Tuning a nanobody against HypA

The starting design is a nanobody that lays its CDR3 loop along a strand of the target and against a neighboring helix. The target is the hydrogenase maturation factor HypA from Fastidiosibacteraceae. All structures and binding effects here are computed, and none has been measured.

Target sequence: MHEFSLCQSVITIVLDKAKSMGYEAQAVRQIELGVGQLAGVDIESMRFWFPVAAKDTPLVQSILNIAIKPAWAHCLTCTHDYQLSRFYDACPKCQSHDKEILTGQDMLVEKIEFVTSE

Starting nanobody: QVQLVESGGGVVQPGRSLRLSCAASGSISNIITEGWYRQAPGKQRELVASIILGSGSTNYADSVKGRFTISRDNSKNTMYLQMNSLKPEDTAVYYCYAKKSRRLPTGLRIIVPYWGQGTQVTVSS

The predicted pose of the binder on its target:
Amino acid sequence: MHEFSLCQSVITIVLDKAKSMGYEAQAVRQIELGVGQLAGVDIESMRFWFPVAAKDTPLVQSILNIAIKPAWAHCLTCTHDYQLSRFYDACPKCQSHDKEILTGQDMLVEKIEFVTSE
Amino acid sequence: QVQLVESGGGVVQPGRSLRLSCAASGSISNIITEGWYRQAPGKQRELVASIILGSGSTNYADSVKGRFTISRDNSKNTMYLQMNSLKPEDTAVYYCYAKKSRRLPTGLRIIVPYWGQGTQVTVSS
């Protein structure tokens, strides 16, 4: 499954980052993941597969929280910046499809929350 | 992983200047963006300035345009924020940050931010 592989990648990144911050891997309580509207990621599928991917890892008890990040484009015809939900949405001002995607095509590991030892 | 070490904060009078530094070390490949955020007491952390490492393109918050300049010394992996004409409103903890990207075989990028510890800047009479 595509989203299962994405979950494995997120787990690897979080484990590496926790280690670099000096935390034990089991201390990761929660992961805040931003997913761009145009990233081509099935959010419900990621929520489903994350506990499966985490089962045999130190993150088995961690919670994945996903926030959808809006996509923004710059119209190359009239220079209007606009929010879009689909790659082929037209500029609302001039109806042109000629655009540059500014944001919304990536995933971002926004925050890792740890259980404090004290 | 990436370690970010900040320096240059302090207490200054209004109208004076400070230069903040952020030295990056460790695994510094694939850093795509660096910058500064600040957080004043009781306020949300806000973007101050950023630089895209490939293009050198910079972005500034409206409140600092014309007064602050972000720059980078690639040979030292060090980013700077020159802060001129400081105002009491500039008082905050300043954080440097770096964003690394990891591109998956599918073409999707995963962006991971790294933060410094923060340095206090206080502008007071």
């Amino acid at each position: 499954m595509h989203e299962f592989s994405l979950c494995q990648s997120v787990i690897t990144i979080v484990l590496d980052k926790a280690k670099s911050m000096g935390y034990e891997a089991q201390a990761v309580r929660q992961i805040e993941l931003g997913v761009g509207q145009l990233a081509g990621v099935d959010i419900e599928s990621m929520r489903f597969w994350f506990p499966v991917a985490a089962k045999d890892t130190p993150l088995v008890q961690s919670i994945l929280n996903i926030a959808i990040k809006p996509a923004w484009a710059h119209c190359l015809t009239c220079t209007h910046d606009y929010q879009l939900s689909r790659f082929y949405d037209a500029c609302p001002k001039c109806q042109s499809h000629d655009k540059e995607i500014l944001t919304g095509q990536d995933m971002l590991v926004e925050k890792i929350e740890f259980v404090t030892s004290e | 992983q990436v370690q970010l070490v900040e320096s240059g904060g302090g207490v200054v009078q209004p109208g004076r200047s400070l230069r903040l530094s952020c030295a990056a070390s460790g695994s510094i490949s694939n850093i795509i963006t660096e910058g500064w955020y600040r957080q004043a007491p009781g306020k949300q952390r806000e973007l101050v300035a950023s630089i895209i490492l490939g293009s050198g393109s910079t972005n500034y918050a409206d409140s600092v345009k014309g007064r602050f300049t972000i720059s980078r010394d690639n040979s030292k992996n060090t980013m700077y924020l020159q802060m001129n004409s400081l105002k009491p409103e500039d008082t905050a903890v300043y954080y440097c940050y770096a964003k690394k990207s990891r591109r998956l075989p599918t073409g999707l990028r995963i962006i991971v931010p790294y933060w410094g510890q923060g340095t206090q800047v206080t502008v007071s009479s």

Numbering runs sequentially along each chain and follows no antibody scheme. Binder Arg109 and Ile111 pair backbone to backbone with the target strand at Met107 and Val109. Binder Ile110 and Val112 rest on the helix around target Ile13 and Lys17. Every edit below is in the binder, and in CDR3 unless noted.

Q: Round 1 makes N59I/R102Y/Y114W. Asn59, in CDR2, has no steady contact, Arg102 packs on target Ile13, and Tyr114 grazes target Lys17. What happens?

A: Predicted binding is stronger, and this becomes the working design. Tyr102 keeps the Ile13 contact, Trp114 lies against target Lys17 and Ser20, and Ile59 stays off the target. The broader rings probably cover the helix better, though no edit is tested alone.

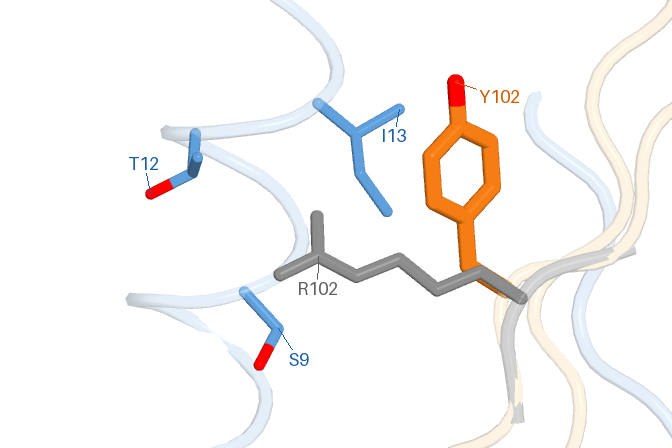
R102Y beside target Ser9, Thr12 and Ile13, with the old side chain gray, the new one orange and target residues blue. In every panel, a dashed line is a polar contact in that particular model; the text counts only contacts that most of the models share.

Q: Round 2 tries Y102F/T106S/V112N. Tyr102 rests on target Ile13, Thr106 brushes target His2, and Val112 sits against target Lys17 and Val109. How does it fare?

A: Predicted binding is much weaker, and no reliable pose emerges. Asn112 is a plausible cause, since it would put a polar amide on a largely greasy surface.

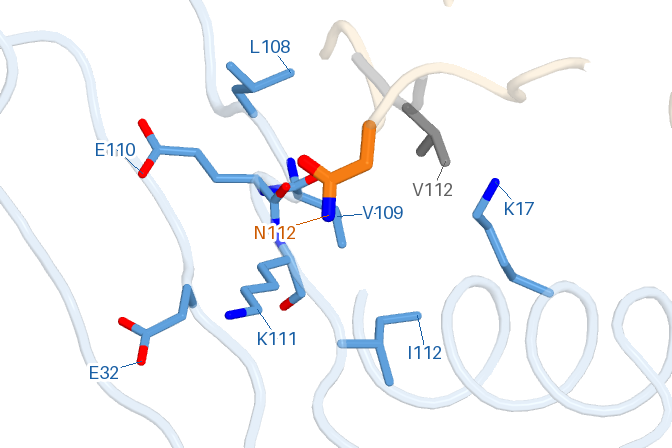
V112N laid onto the earlier pose, near target Lys17, Leu108 and Val109.

Q: In round 3, L104N/T106R/I111V replaces the residues touching target Ser9, His2, and Asp106 and Leu108, respectively. Which way does it go?

A: The set is computed to be unfavorable. Val111 keeps the same contacts and Arg106 packs on target His2, but Asn104 only skims target Leu6 and Ser9. Lost nonpolar packing on the helix may be the cost.

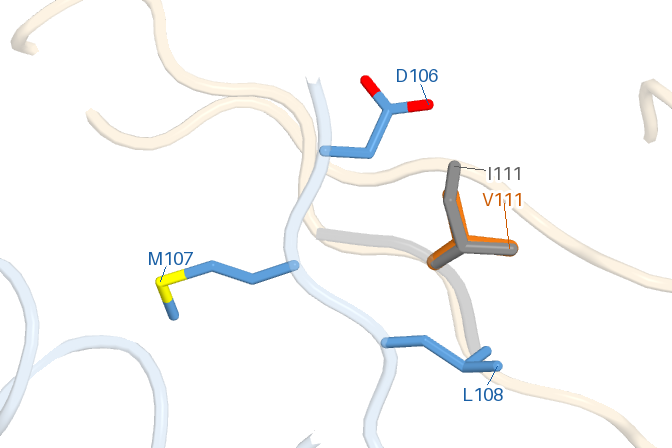
I111V beside target Asp106, Met107 and Leu108.

Q: Round 4 brings Y102R/R109Y/I111L. Tyr102 covers target Ile13, Arg109 forms a salt bridge with target Asp106, and Ile111 packs on target Asp106 and Leu108. What follows?

A: The edits are predicted to destabilize the complex greatly, leaving its arrangement uncertain. Changing both strand-pairing residues while removing a ring from the helix may disturb too much at once.

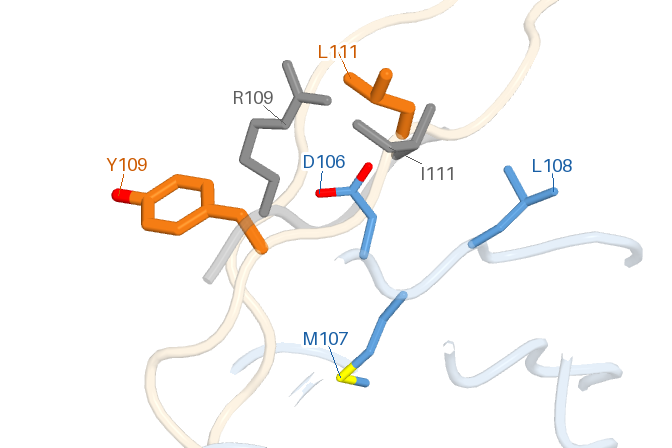
I111L and R109Y laid onto the earlier pose, near target Asp106, Met107 and Leu108.

Q: Round 5 makes T106R/I111V/V112T. Thr106 lightly touches target His2, Ile111 lies on the target strand, and Val112 meets target Lys17 and Val109. What is the effect?

A: Predicted binding is weaker, although Arg106 gains a salt bridge to target Glu3. Val111 loses target Asp106, Thr112 loses target Lys17, and binder Leu108 slips off target Asp106 and Met107. The new charge pair apparently cannot make up for looser central packing.

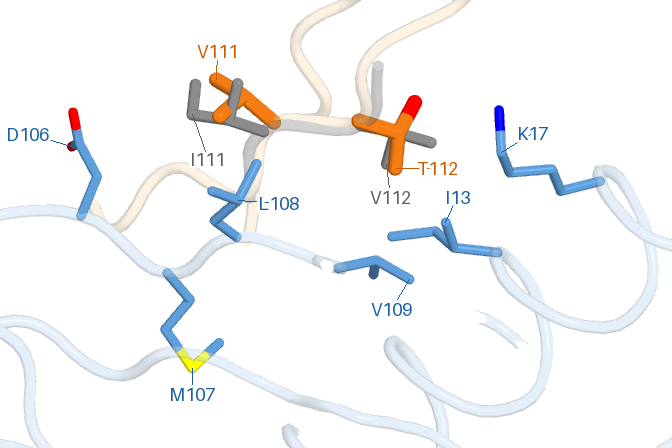
I111V and V112T with target Ile13, Lys17 and the strand from Asp106 to Val109.

Q: Round 6 tests G54S/P113L/W114Y. Gly54, in CDR2, has no steady contact, the Pro113 backbone hydrogen-bonds to target Lys17, and Trp114 covers target Lys17 and Ser20. What results?

A: This is predicted to weaken binding. Leu113 retains the hydrogen bond, but Tyr114 misses target Ser20 and binder Leu108 leaves target Asp106. The smaller ring and the loss of proline's rigidity could both contribute.

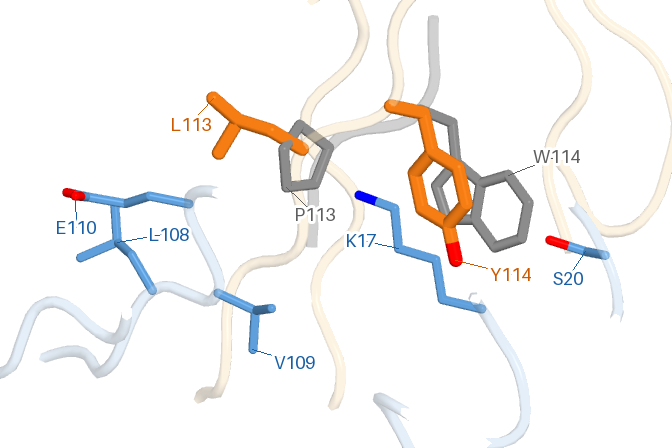
P113L and W114Y near target Lys17, Ser20 and Leu108.

Q: Round 7 combines R109T/P113M/W114Y. Arg109 pairs with target Asp106, while Pro113 and Trp114 both meet target Lys17. How does the complex respond?

A: The combination is computed to be strongly unfavorable. Met113 adds packing on target Leu108, but the salt bridge and Ser20 contact vanish, and binder Leu108 again leaves target Asp106. With nothing replacing the charge pair, these losses may add up.

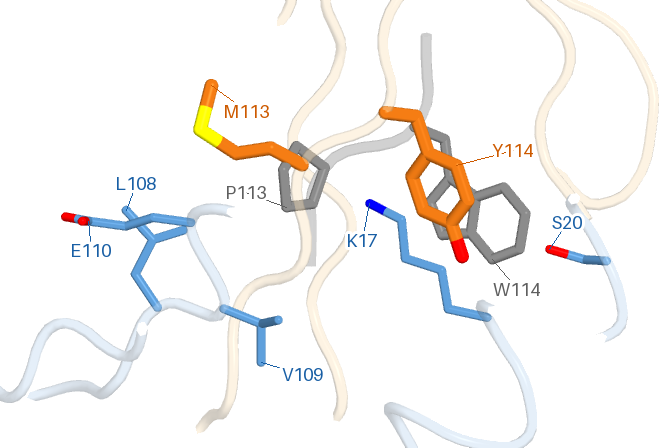
P113M and W114Y near target Lys17, Ser20 and Leu108.

Q: Round 8 introduces T33E/K99H/I111K. Thr33, in CDR1, and Lys99 have no steady contact, and Ile111 packs on target Asp106 and Leu108. What happens?

A: The edits are predicted to stabilize the complex and are carried forward. His99 and Pro113 now pack on target Leu108. Lys111 keeps that contact and the backbone pairing, though it and binder Leu108 lose touch with target Asp106. Glu33 stays off the target. Fuller burial of the target's leucine is a likely gain.

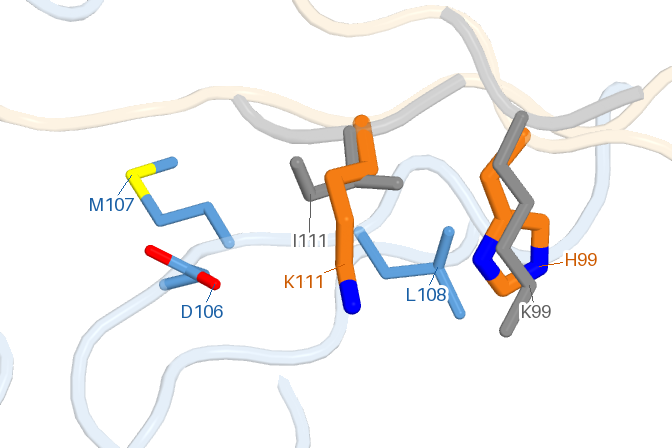
I111K and K99H beside target Asp106, Met107 and Leu108.

Q: Round 9 makes L108E/R109L/V112M. Binder Leu108 touches target Leu6, Ala39 and Met107, Arg109 lies on target Asp106, and Val112 meets target Lys17 and Val109. What is the outcome?

A: Predicted binding is weaker. Met112 reaches further, to target Ile13, Val14 and Ile112, and Leu109 keeps its predecessor's contacts. Glu108 hydrogen-bonds to target His2 but loses Ala39. Placing a charge in that nonpolar patch probably outweighs the gains.

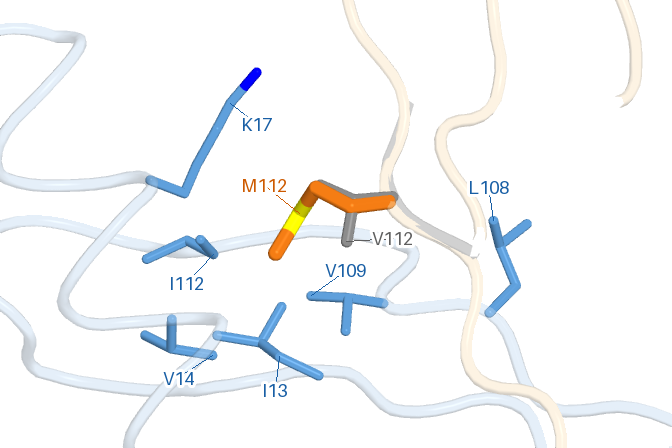
V112M among target Ile13, Val14, Lys17, Leu108, Val109 and Ile112.

Q: Round 10 tries E33T/R109T/W114Y. Glu33, in CDR1, has no steady contact, Arg109 rests on target Asp106, and Trp114 on target Lys17 and Ser20. How does it compare?

A: The set is computed to be unfavorable, even though Tyr102 gains a hydrogen bond to target Asp16. Thr109 keeps only its backbone bond, Tyr114 loses target Ser20, and His99 leaves target Leu108. Glu33 may have been helping to position His99.

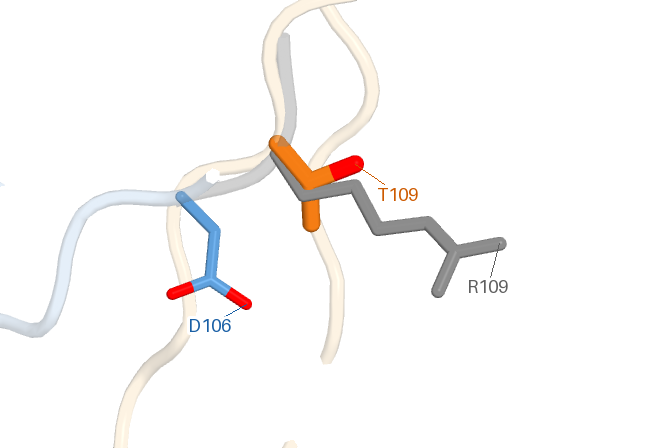
R109T beside target Asp106.

Q: Round 11 applies Y102D/L104V/R109T. The old residues pack on target Ile13, Ser9 and Asp106, respectively. What follows?

A: This is predicted to weaken binding. Val104 touches target Leu6 and Ser9, Thr109 gives up target Asp106, and Val112 loses target Val109. Asp102 still meets target Ile13, but a small charged group is probably poor cover for it.

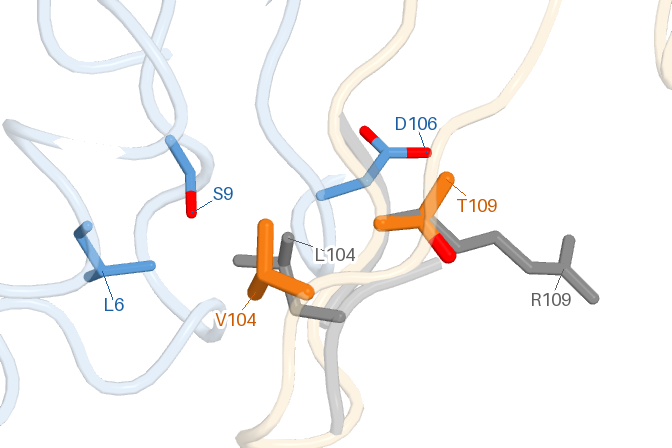
R109T and L104V with target Leu6, Ser9 and Asp106.

Q: Round 12 makes S29F/S101G/R109T. Ser29, in CDR1, and Ser101 have no steady contact, and Arg109 packs on target Asp106. Which way does it go?

A: Predicted binding is stronger, and this becomes the working design. Thr109 keeps its backbone bond, while target Asp106 regains binder Leu108 and now forms a salt bridge with binder Lys111. Phe29 and Gly101 make no steady contact, so the contacts explain this only partly; glycine may let the loop settle. R109T also appears in three poorer variants, so its effect may depend on its companions.

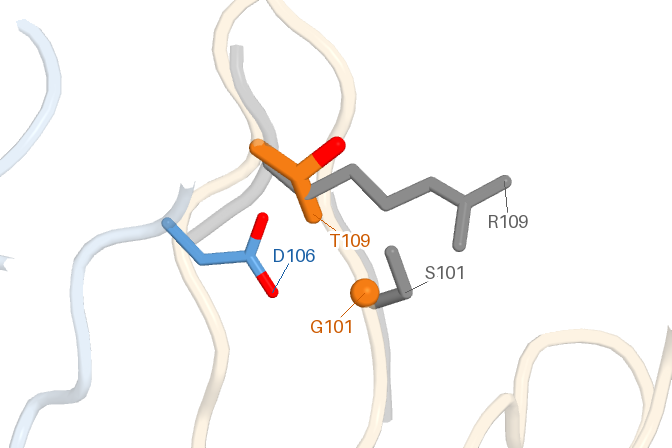
R109T and S101G with target Asp106.

Q: Round 13 tests Y102R/K111I/W114Y. Tyr102 covers target Ile13, Lys111 pairs with target Asp106, and Trp114 lies on target Lys17. What results?

A: The edits are predicted to destabilize the complex severely. Arg102 gains a salt bridge to target Asp16, but the one to Asp106 disappears. His99 leaves target Leu108 and Val112 leaves target Val109, suggesting a looser grip on the strand.

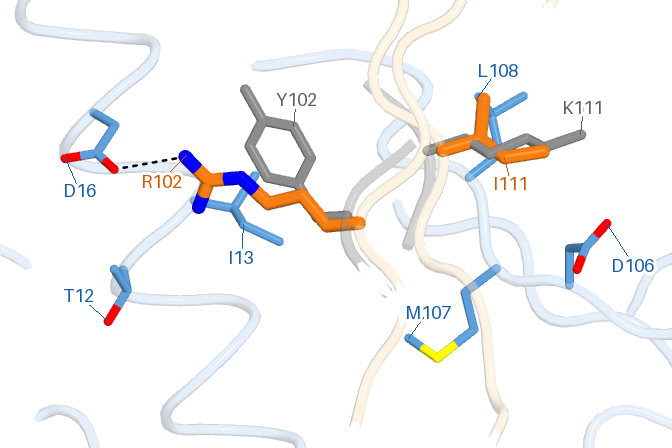
K111I and Y102R near target Ile13, Asp16, Asp106 and Leu108.

Q: Round 14 brings S57I/K111W/W114H. Ser57, in CDR2, hydrogen-bonds to target Glu100, Lys111 forms a salt bridge with target Asp106, and Trp114 packs on target Lys17. What is the effect?

A: Predicted binding is far weaker. Trp111 and His114 hydrogen-bond to target Asp106 and Lys17, respectively, while Ile57 merely packs on target Glu100. Both acidic residues probably end up with poorer partners.

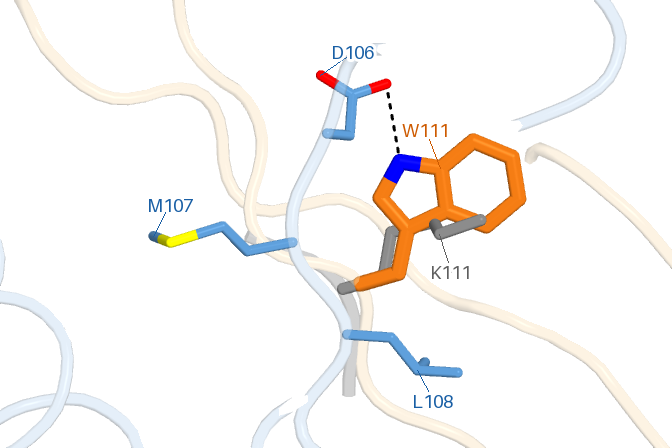
K111W beside target Asp106, Met107 and Leu108.

Q: Round 15 makes I52P/S55A/I110R. In CDR2, Ile52 has no steady contact and Ser55 grazes target Glu100. Ile110 sits between target Ile13 and Met107. How does it fare?

A: The set is computed to be highly unfavorable, and no dependable pose is found. Arg110 would drive a charge into the hydrophobic groove between helix and strand, though Pro52 could also distort the nanobody.

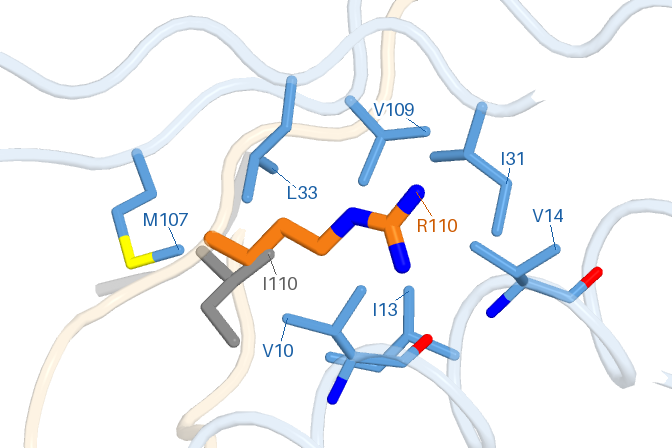
I110R laid onto the earlier pose, among target Val10, Ile13, Val14, Met107 and Val109.

Q: Round 16 tries H99Q/Y102T/L108Y. His99 packs on target Leu108, Tyr102 on target Ile13, and binder Leu108 on target Leu6, Ala39, Asp106 and Met107. What happens?

A: This is predicted to weaken binding greatly. Gln99 hardly reaches target Leu108, and Thr102 offers target Ile13 a smaller surface. Tyr108 hydrogen-bonds to target His2 and the Gly40 backbone and reaches Val41, but loses Ala39 and Asp106. The new bonds seem not to repay the lost packing.

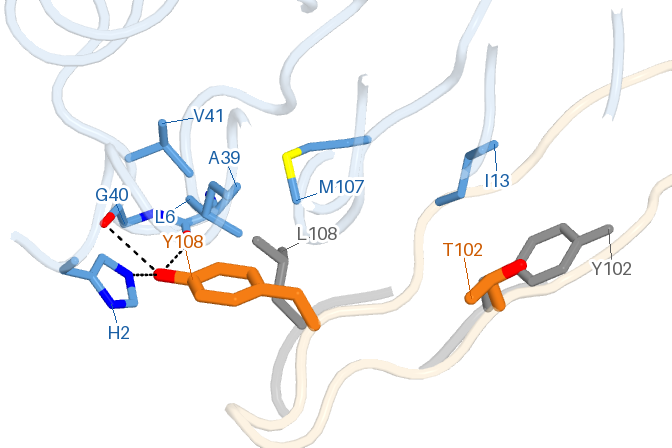
L108Y and Y102T near target His2, Leu6, Ile13, Gly40, Val41 and Met107.

The best design comes from round 12 and carries S29F/T33E/N59I/K99H/S101G/R102Y/R109T/I111K/Y114W. Its modelled interface is confident, and its predicted binding is much stronger than the starting design's.

Final nanobody: QVQLVESGGGVVQPGRSLRLSCAASGSIFNIIEEGWYRQAPGKQRELVASIILGSGSTIYADSVKGRFTISRDNSKNTMYLQMNSLKPEDTAVYYCYAHKGYRLPTGLTIKVPWWGQGTQVTVSS

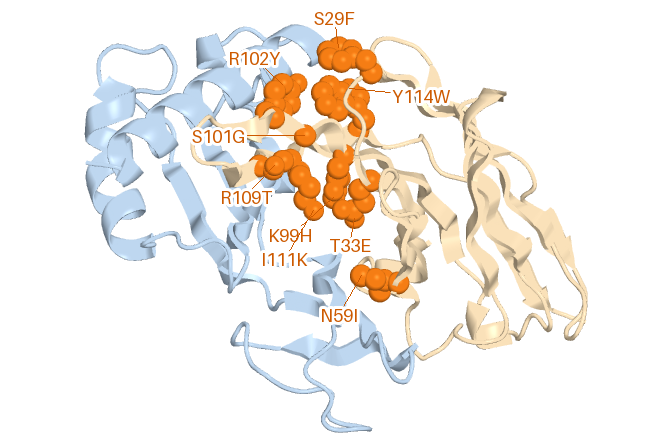
The final complex, with the target pale blue, the binder pale orange and side chains that differ from the start as orange spheres.

The predictions favor a CDR3 that pairs its backbone with target Met107 and Val109 through positions 109 and 111, with nonpolar Leu108, Ile110 and Val112 packed alongside. On the helix, they favor binder Leu104 at target Ser9, Tyr102 over Ile13, and Pro113 and Trp114 at Lys17. On the strand side, they favor binder His99 against target Leu108, Lys111 beside Asp106, and Ser57 bonding to Glu100. Position 109 can be threonine in that setting.

These preferences are inferred from grouped edits. They argue against charged or polar side chains at binder positions 108, 110 and 112, against smaller residues at 102 and 114, and against trading central packing for a salt bridge or hydrogen bond at the rim.